Mutating an antibody Fv against a Xanthomonadaceae DUF2188 domain-containing protein

Target: MPPISFTLRHNASTFDWVLVEDTGARASVHYLTRTAACADIACDAQVLSRGATVRIHGADGGYESEQRFAA

Starting Fv (heavy chain HC and light chain LC, each numbered sequentially): VH: QVQLKQSGPGLVAPSQSLSITCTVSGFPLSVYAVSWVRQPPGKGLEWLGVIFKLGSTAYNSALKSRLTISKDNSKSQVFLKMNSLQSEDTARYYCASFKFLPYEEHYWGQGTSVTVSA VL: DVLMTQSPLSLPVSLGDQASISCRSSQSLLQDDGNTLLEWYLQKPGQSPKLLIYKASDRYSGVPNRFSGSGSGTDFTLKISRVEAEDLGVYYCFQLSKASSTFGGGTKLEIK

Co-folded model of the target and the binder:
Amino acid sequence: MPPISFTLRHNASTFDWVLVEDTGARASVHYLTRTAACADIACDAQVLSRGATVRIHGADGGYESEQRFAA
Amino acid sequence: QVQLKQSGPGLVAPSQSLSITCTVSGFPLSVYAVSWVRQPPGKGLEWLGVIFKLGSTAYNSALKSRLTISKDNSKSQVFLKMNSLQSEDTARYYCASFKFLPYEEHYWGQGTSVTVSA
Amino acid sequence: DVLMTQSPLSLPVSLGDQASISCRSSQSLLQDDGNTLLEWYLQKPGQSPKLLIYKASDRYSGVPNRFSGSGSGTDFTLKISRVEAEDLGVYYCFQLSKASSTFGGGTKLEIK
Repeated sequence: MPPISFTLRHNASTFDWVLVEDTGARASVHYLTRTAACADIACDAQVLSRGATVRIHGADGGYESEQRFAA
Repeated sequence: QVQLKQSGPGLVAPSQSLSITCTVSGFPLSVYAVSWVRQPPGKGLEWLGVIFKLGSTAYNSALKSRLTISKDNSKSQVFLKMNSLQSEDTARYYCASFKFLPYEEHYWGQGTSVTVSA
Repeated sequence: DVLMTQSPLSLPVSLGDQASISCRSSQSLLQDDGNTLLEWYLQKPGQSPKLLIYKASDRYSGVPNRFSGSGSGTDFTLKISRVEAEDLGVYYCFQLSKASSTFGGGTKLEIK
């Protein structure tokens, strides 16, 4: 099964972090910190079954890193 | 509009378990986190833990071995379970949403007074 | 967990005085986006705590401008320029910068 693709971006207007599934199939989820977002993604039922890749952007909007979650 | 309503027992025997339910209206639990806080009589506030939007949890490290926070998104309910209660656990227990969005109100349940008596 | 230390534990004042309450964290509360997730609450007897300051220095809606928060990193201060009777109660600092959050021990603002 292909892993789910997410992007985690900083939202300067709400001053928080927004997790988006890249296909748009899921509603956006907001977090106060990147650490909370990554910990929470790891518990998602679909992530547990399929794995995920999260493309992480910095507060300046630039791509920084990718975090992978195994099924 | 947003309400956090608590239910649960007020009196607990020593060494028994506490269970409190927080029922939330006005926002979906699938999008917003909920925290638990307690306050012993005449003492300060103590953060207990949080359940995040997708189900991860974090706990006060001193209490972690005795705490479980869980939720049922379809019923808009968050649950606190605490095991092995002693007299020091006598407190008012609150569920709360501390950060709805960066510029929004924080919401508190009415609190549940729990007495642990021999 | 991050330890939050408040001082003083009790702050007796006369109405109209300036008041200053200190909060120190055992770790920096600065986030990688520049945000400092430090809050101040006032709790009056029989009431739930009320938010005064968020992000270390931003006043919550409806909070009078005699309240000001300052500080960064590990040292934070709440100041009240002219204490009024409705300001009496117990003040708490609270950090949300880490996975586990922490309240300070509280500072009771009371009449001399």

All structures here are computational predictions, and every effect is computed from their interfaces rather than measured.

1. HC L54Y/LC K55N is predicted to be damaging. In the starting design, HC L54 rests against the target's helical D40 and hydrogen-bonds to it through its backbone, while LC K55 lies against target F15. The mutant cannot be placed reliably, so neither mutation can be singled out.

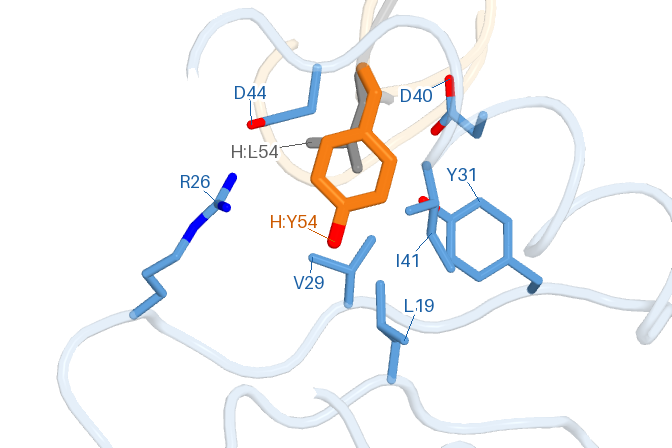
HC L54Y overlaid on the earlier pose near target V29, Y31, D40 and I41, with the old side chain gray, the new one orange and the target blue. Only one of the repeated predictions is pictured each time, with dashes for its possible hydrogen bonds; the text goes by what most predictions agree on, which may be fewer bonds.

2. With HC P102F, computed binding goes down. This CDR-H3 proline only grazes target T14, F15 and D16, and the mutant has no dependable pose. Proline restricts the backbone, so its value may lie in shaping the loop.

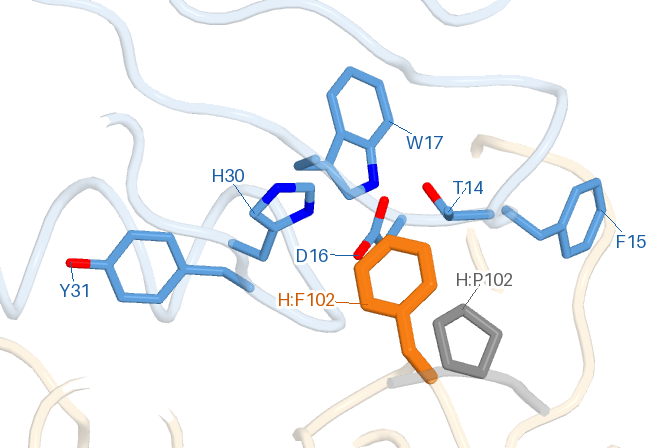
HC P102F overlaid on the earlier pose beside target T14, F15, D16 and H30.

3. LC D33S comes out behind in the prediction. The CDR-L1 aspartate hydrogen-bonds to target H10 and sits against H10 and W17. Serine is shorter and uncharged and may not reach them, though the mutant's placement is too uncertain to tell.

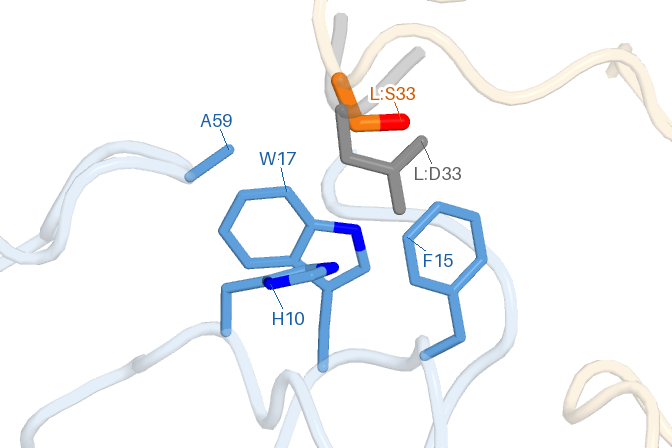
LC D33S overlaid on the earlier pose near target H10, F15 and W17.

4. LC D32W lowers computed binding. It replaces an aspartate that forms a salt bridge with target R34, and no convincing complex emerges. Either the lost charge or the bulky indole could be responsible.

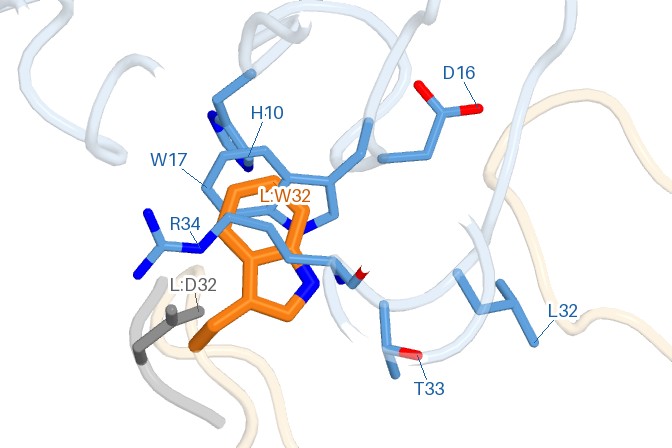
LC D32W overlaid on the earlier pose near target L32, T33 and R34.

5. HC V31L/LC D33E is predicted to be strongly advantageous and becomes the working design. HC V31 only brushes target V29, and leucine extends that light contact to A27 and S28. LC E33, still acidic but longer, trades the hydrogen bond to target H10 for one to W17 and meets T33. HC L101 also reaches target L32, and HC Y103 gains hydrogen bonds to target D16 and H30. The salt bridge from LC D32 disappears, so it seems dispensable. The gain belongs to the pair.

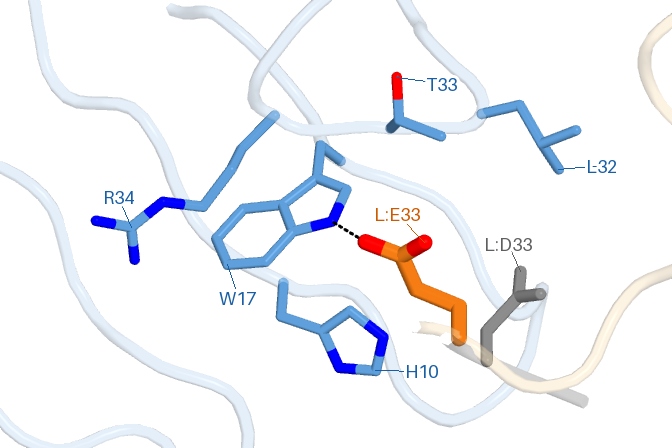
LC D33E near target H10, W17 and T33, with the old binder overlaid on the new pose.

6. Computed binding falls steeply with HC S30M/S56N. HC S30 is marginal, just skimming target V29, but HC S56 hydrogen-bonds to target D40 through both backbone and side chain and fits against C43. Asparagine may disturb that close fit, although the mutant is not placed reliably and the methionine could also contribute.

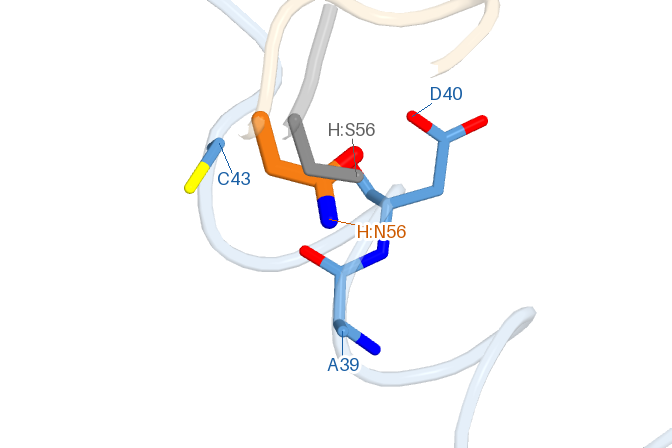
HC S56N beside target A39, D40 and C43.

7. HC F52Y/LC L37I comes out far behind. HC F52 now has little contact with target D40, while LC L37 makes a hydrophobic contact with target L32. An added hydroxyl and a shifted methyl branch look conservative, yet the pose becomes uncertain, and the contacts do not say why.

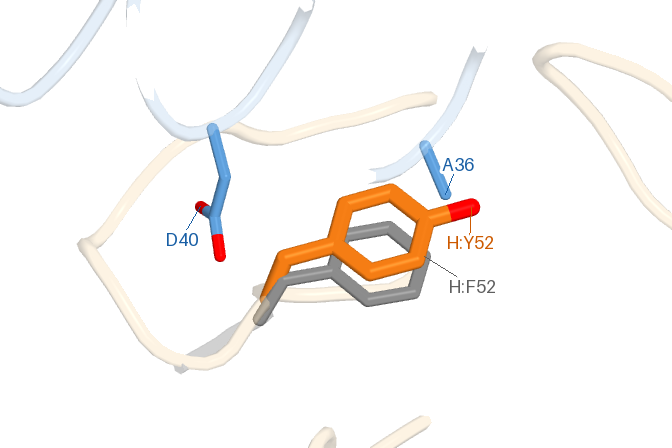
HC F52Y near target A36 and D40.

8. HC G55Y/P102L is predicted to be severely damaging. HC G55 offers its backbone to target D40, and HC P102 lightly meets target T14. No trustworthy pose results. Glycine and proline both have unusual backbone preferences, so either loop could be distorted.

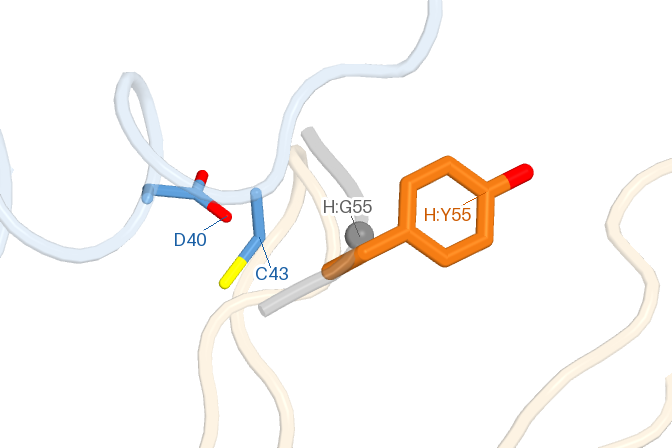
HC G55Y near target D40 and C43.

9. HC Y103K sends computed binding sharply down. The tyrosine lies against target H30 and hydrogen-bonds to it and to D16. Lysine might seem a good partner for that aspartate, but the mutant finds no settled placement, suggesting that the ring matters more than a complementary charge.

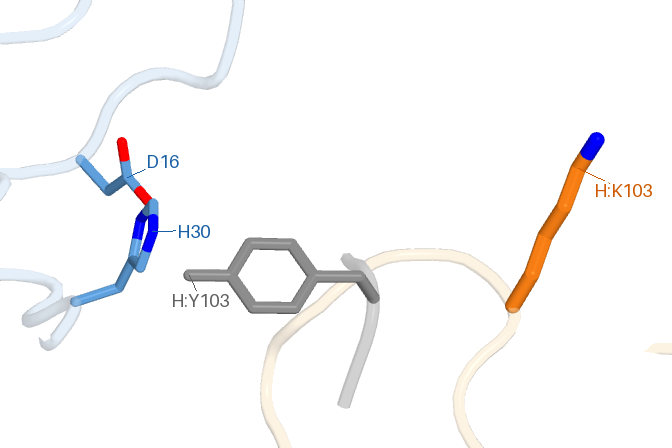
HC Y103K overlaid on the earlier pose beside target D16 and H30.

10. HC L101G comes out ahead and is carried into the working design. The leucine contacts target H30 and L32, whereas glycine hardly reaches L32. However, HC F100 now forms a backbone-to-backbone hydrogen bond with target L32, and HC F52 and HC L54 settle against target D40 and I41, respectively. Removing the side chain probably lets the CDR-H3 backbone approach the target. The design improves despite losing the HC Y103 hydrogen bonds and a contact between LC Q31 and target L32.

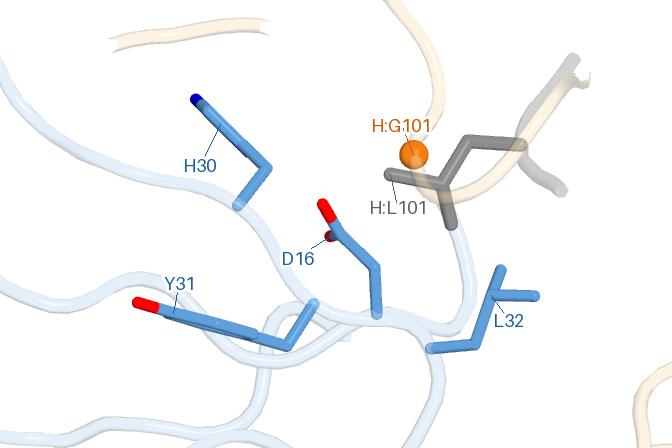
HC L101G beside target D16, H30, Y31 and L32.

11. HC K53P/LC N35M is predicted to be tolerated, with no real gain, and is not kept. Proline retains the lysine's contacts with target V29 and Y31 but loses its hydrogen bonds to H30 and D40. Methionine gives up the asparagine's bond to the target F15 backbone and moves against H10 and W17. The pose shifts: HC L31 gains a backbone bond to target H30, while HC F100 loses its bond to L32. These exchanges apparently balance.

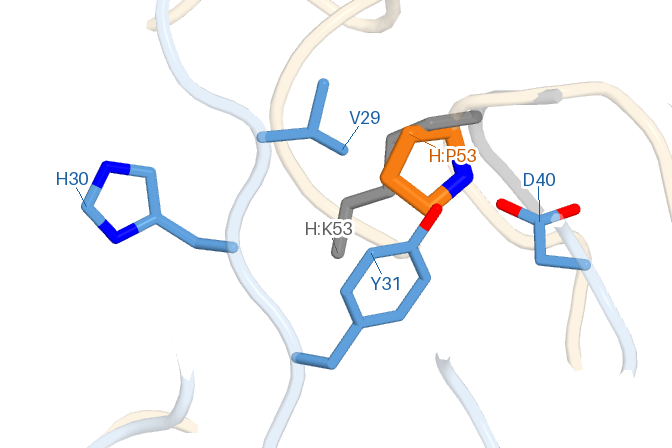
HC K53P beside target V29, H30, Y31 and D40.

12. With HC G55V/S56G, computed binding drops a long way. Both original residues hydrogen-bond to target D40. Valine instead bonds through its backbone to D44 and touches V47 and L48, while the new glycine keeps only faint contacts. CDR-H2 seems to slide along the helix, and its new hydrophobic contacts apparently cannot make up for the bonds to D40.

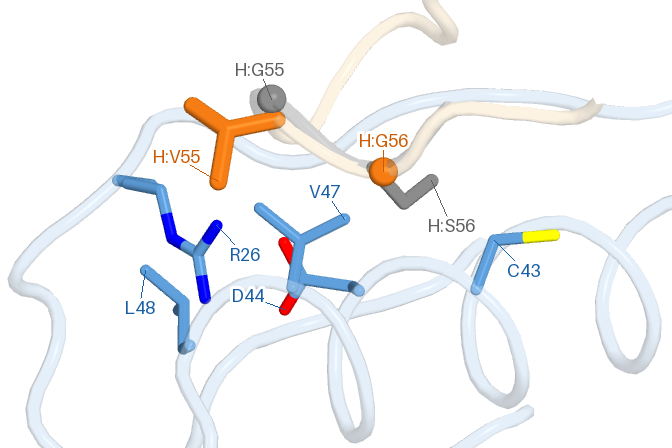
HC G55V/S56G near target C43, D44, V47 and L48, with the old binder overlaid on the new pose.

13. HC V34T is predicted to be highly damaging. This CDR-H1 valine makes no consistent target contact and the mutant's pose is unreliable, so the interface offers no explanation. The position usually faces the antibody core, where a hydroxyl might unsettle the loops above it.

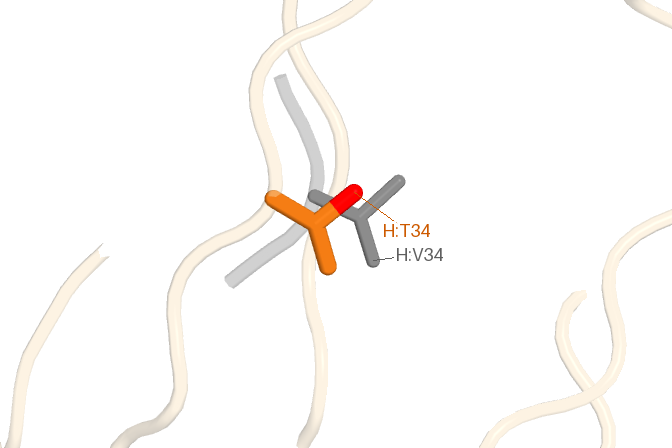
HC V34T, with no target residue near enough to be drawn.

14. HC P102A/LC L37D falls far behind in the prediction. The proline now nestles against target T14, D16 and H30, and LC L37 still meets target L32. Alanine would loosen the loop, and aspartate would put a charge against a hydrophobic side chain. Either might explain why no clear pose is found.

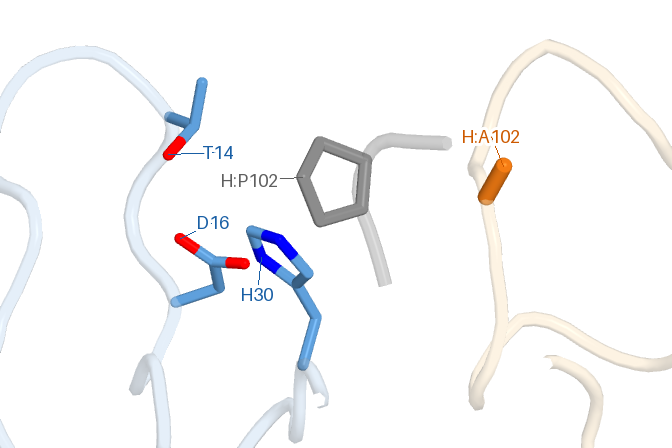
HC P102A overlaid on the earlier pose near target T14, D16 and H30.

15. HC F100R/G101A leaves computed binding essentially unchanged, and the working design stays as it is. Arginine keeps the phenylalanine's contact with target L32 but not its backbone hydrogen bond. Alanine adds a contact with target H30, and HC Y103 bonds to the H30 backbone, which may compensate.

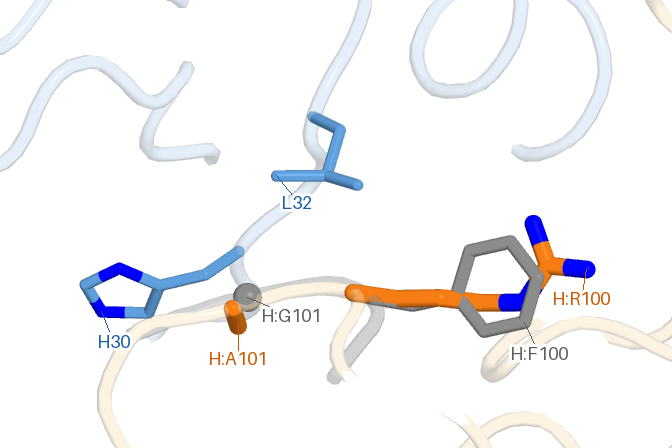
HC F100R/G101A beside target H30 and L32.

16. Computed binding goes up with HC F52R/F100Y, which joins the working design. HC R52 contacts target A36, where the phenylalanine lay against D40, and HC S56 adds a contact with target A39. HC Y100 keeps the backbone bond to target L32, though its ring no longer rests there. A positive charge may suit this acidic helix, but no salt bridge appears and neither mutation is tested alone.

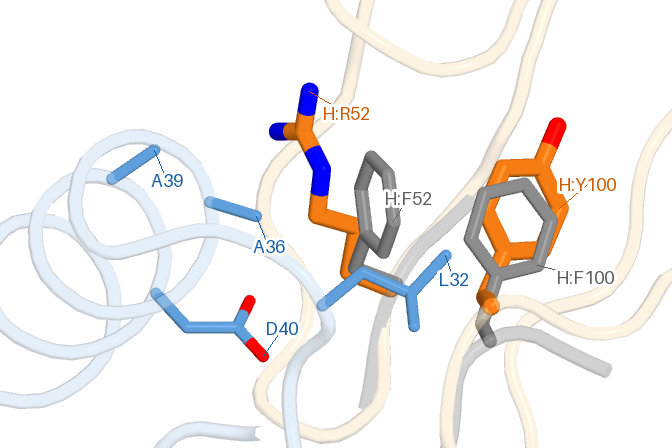
HC F52R/F100Y near target L32, A36, A39 and D40.

17. HC G101L/P102N comes out well behind, by a large margin. The restored leucine takes over the proline's contacts with target T14, D16 and H30, leaving the asparagine without a stable partner. HC Y100 moves against target H30 and Y31 and loses its bond to L32, and HC Y103 leaves H30. The loop appears to slip out of register.

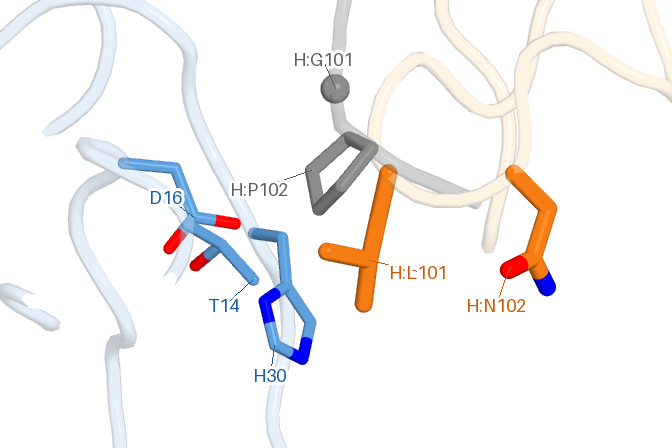
HC G101L/P102N near target T14, D16 and H30, with the old binder overlaid on the new pose.

The best design is the mutant from step 16, which carries HC V31L/F52R/F100Y/L101G and LC D33E. It has a confidently modelled interface and is predicted to bind far better than the starting Fv.

Final Fv: VH: QVQLKQSGPGLVAPSQSLSITCTVSGFPLSLYAVSWVRQPPGKGLEWLGVIRKLGSTAYNSALKSRLTISKDNSKSQVFLKMNSLQSEDTARYYCASFKYGPYEEHYWGQGTSVTVSA VL: DVLMTQSPLSLPVSLGDQASISCRSSQSLLQDEGNTLLEWYLQKPGQSPKLLIYKASDRYSGVPNRFSGSGSGTDFTLKISRVEAEDLGVYYCFQLSKASSTFGGGTKLEIK

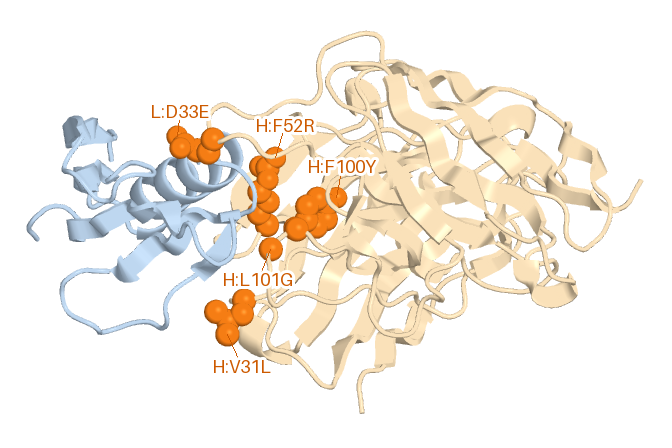
The final complex, with the target pale blue, the binder pale orange and the side chains that differ from the start as orange spheres.

Against this target, the predictions favor a CDR-H2 that surrounds target D40 with backbone hydrogen bonds from HC K53, L54, G55 and S56, with glycine and serine kept at HC 55 and 56. In CDR-H3, they favor glycine over leucine at HC 101, a backbone bond from HC 100 to target L32, proline at HC 102 against target T14, D16 and H30, and an aromatic ring at HC 103 against H30. On the light chain, they favor an acidic residue at LC 33 near target H10 and W17, and leucine at LC 37 against target L32.

The HC V31L/LC D33E and HC F52R/F100Y gains are supported only as pairs, while HC 53 and LC 35 show some latitude when changed together. The predictions argue against replacing HC P102, enlarging HC G55, or altering HC Y103 or LC L37, though several of those mutations appear only alongside others. They also disfavor tryptophan at LC 32, serine at LC 33 and a polar residue such as threonine at HC 34, even though that last position makes no steady contact with the target.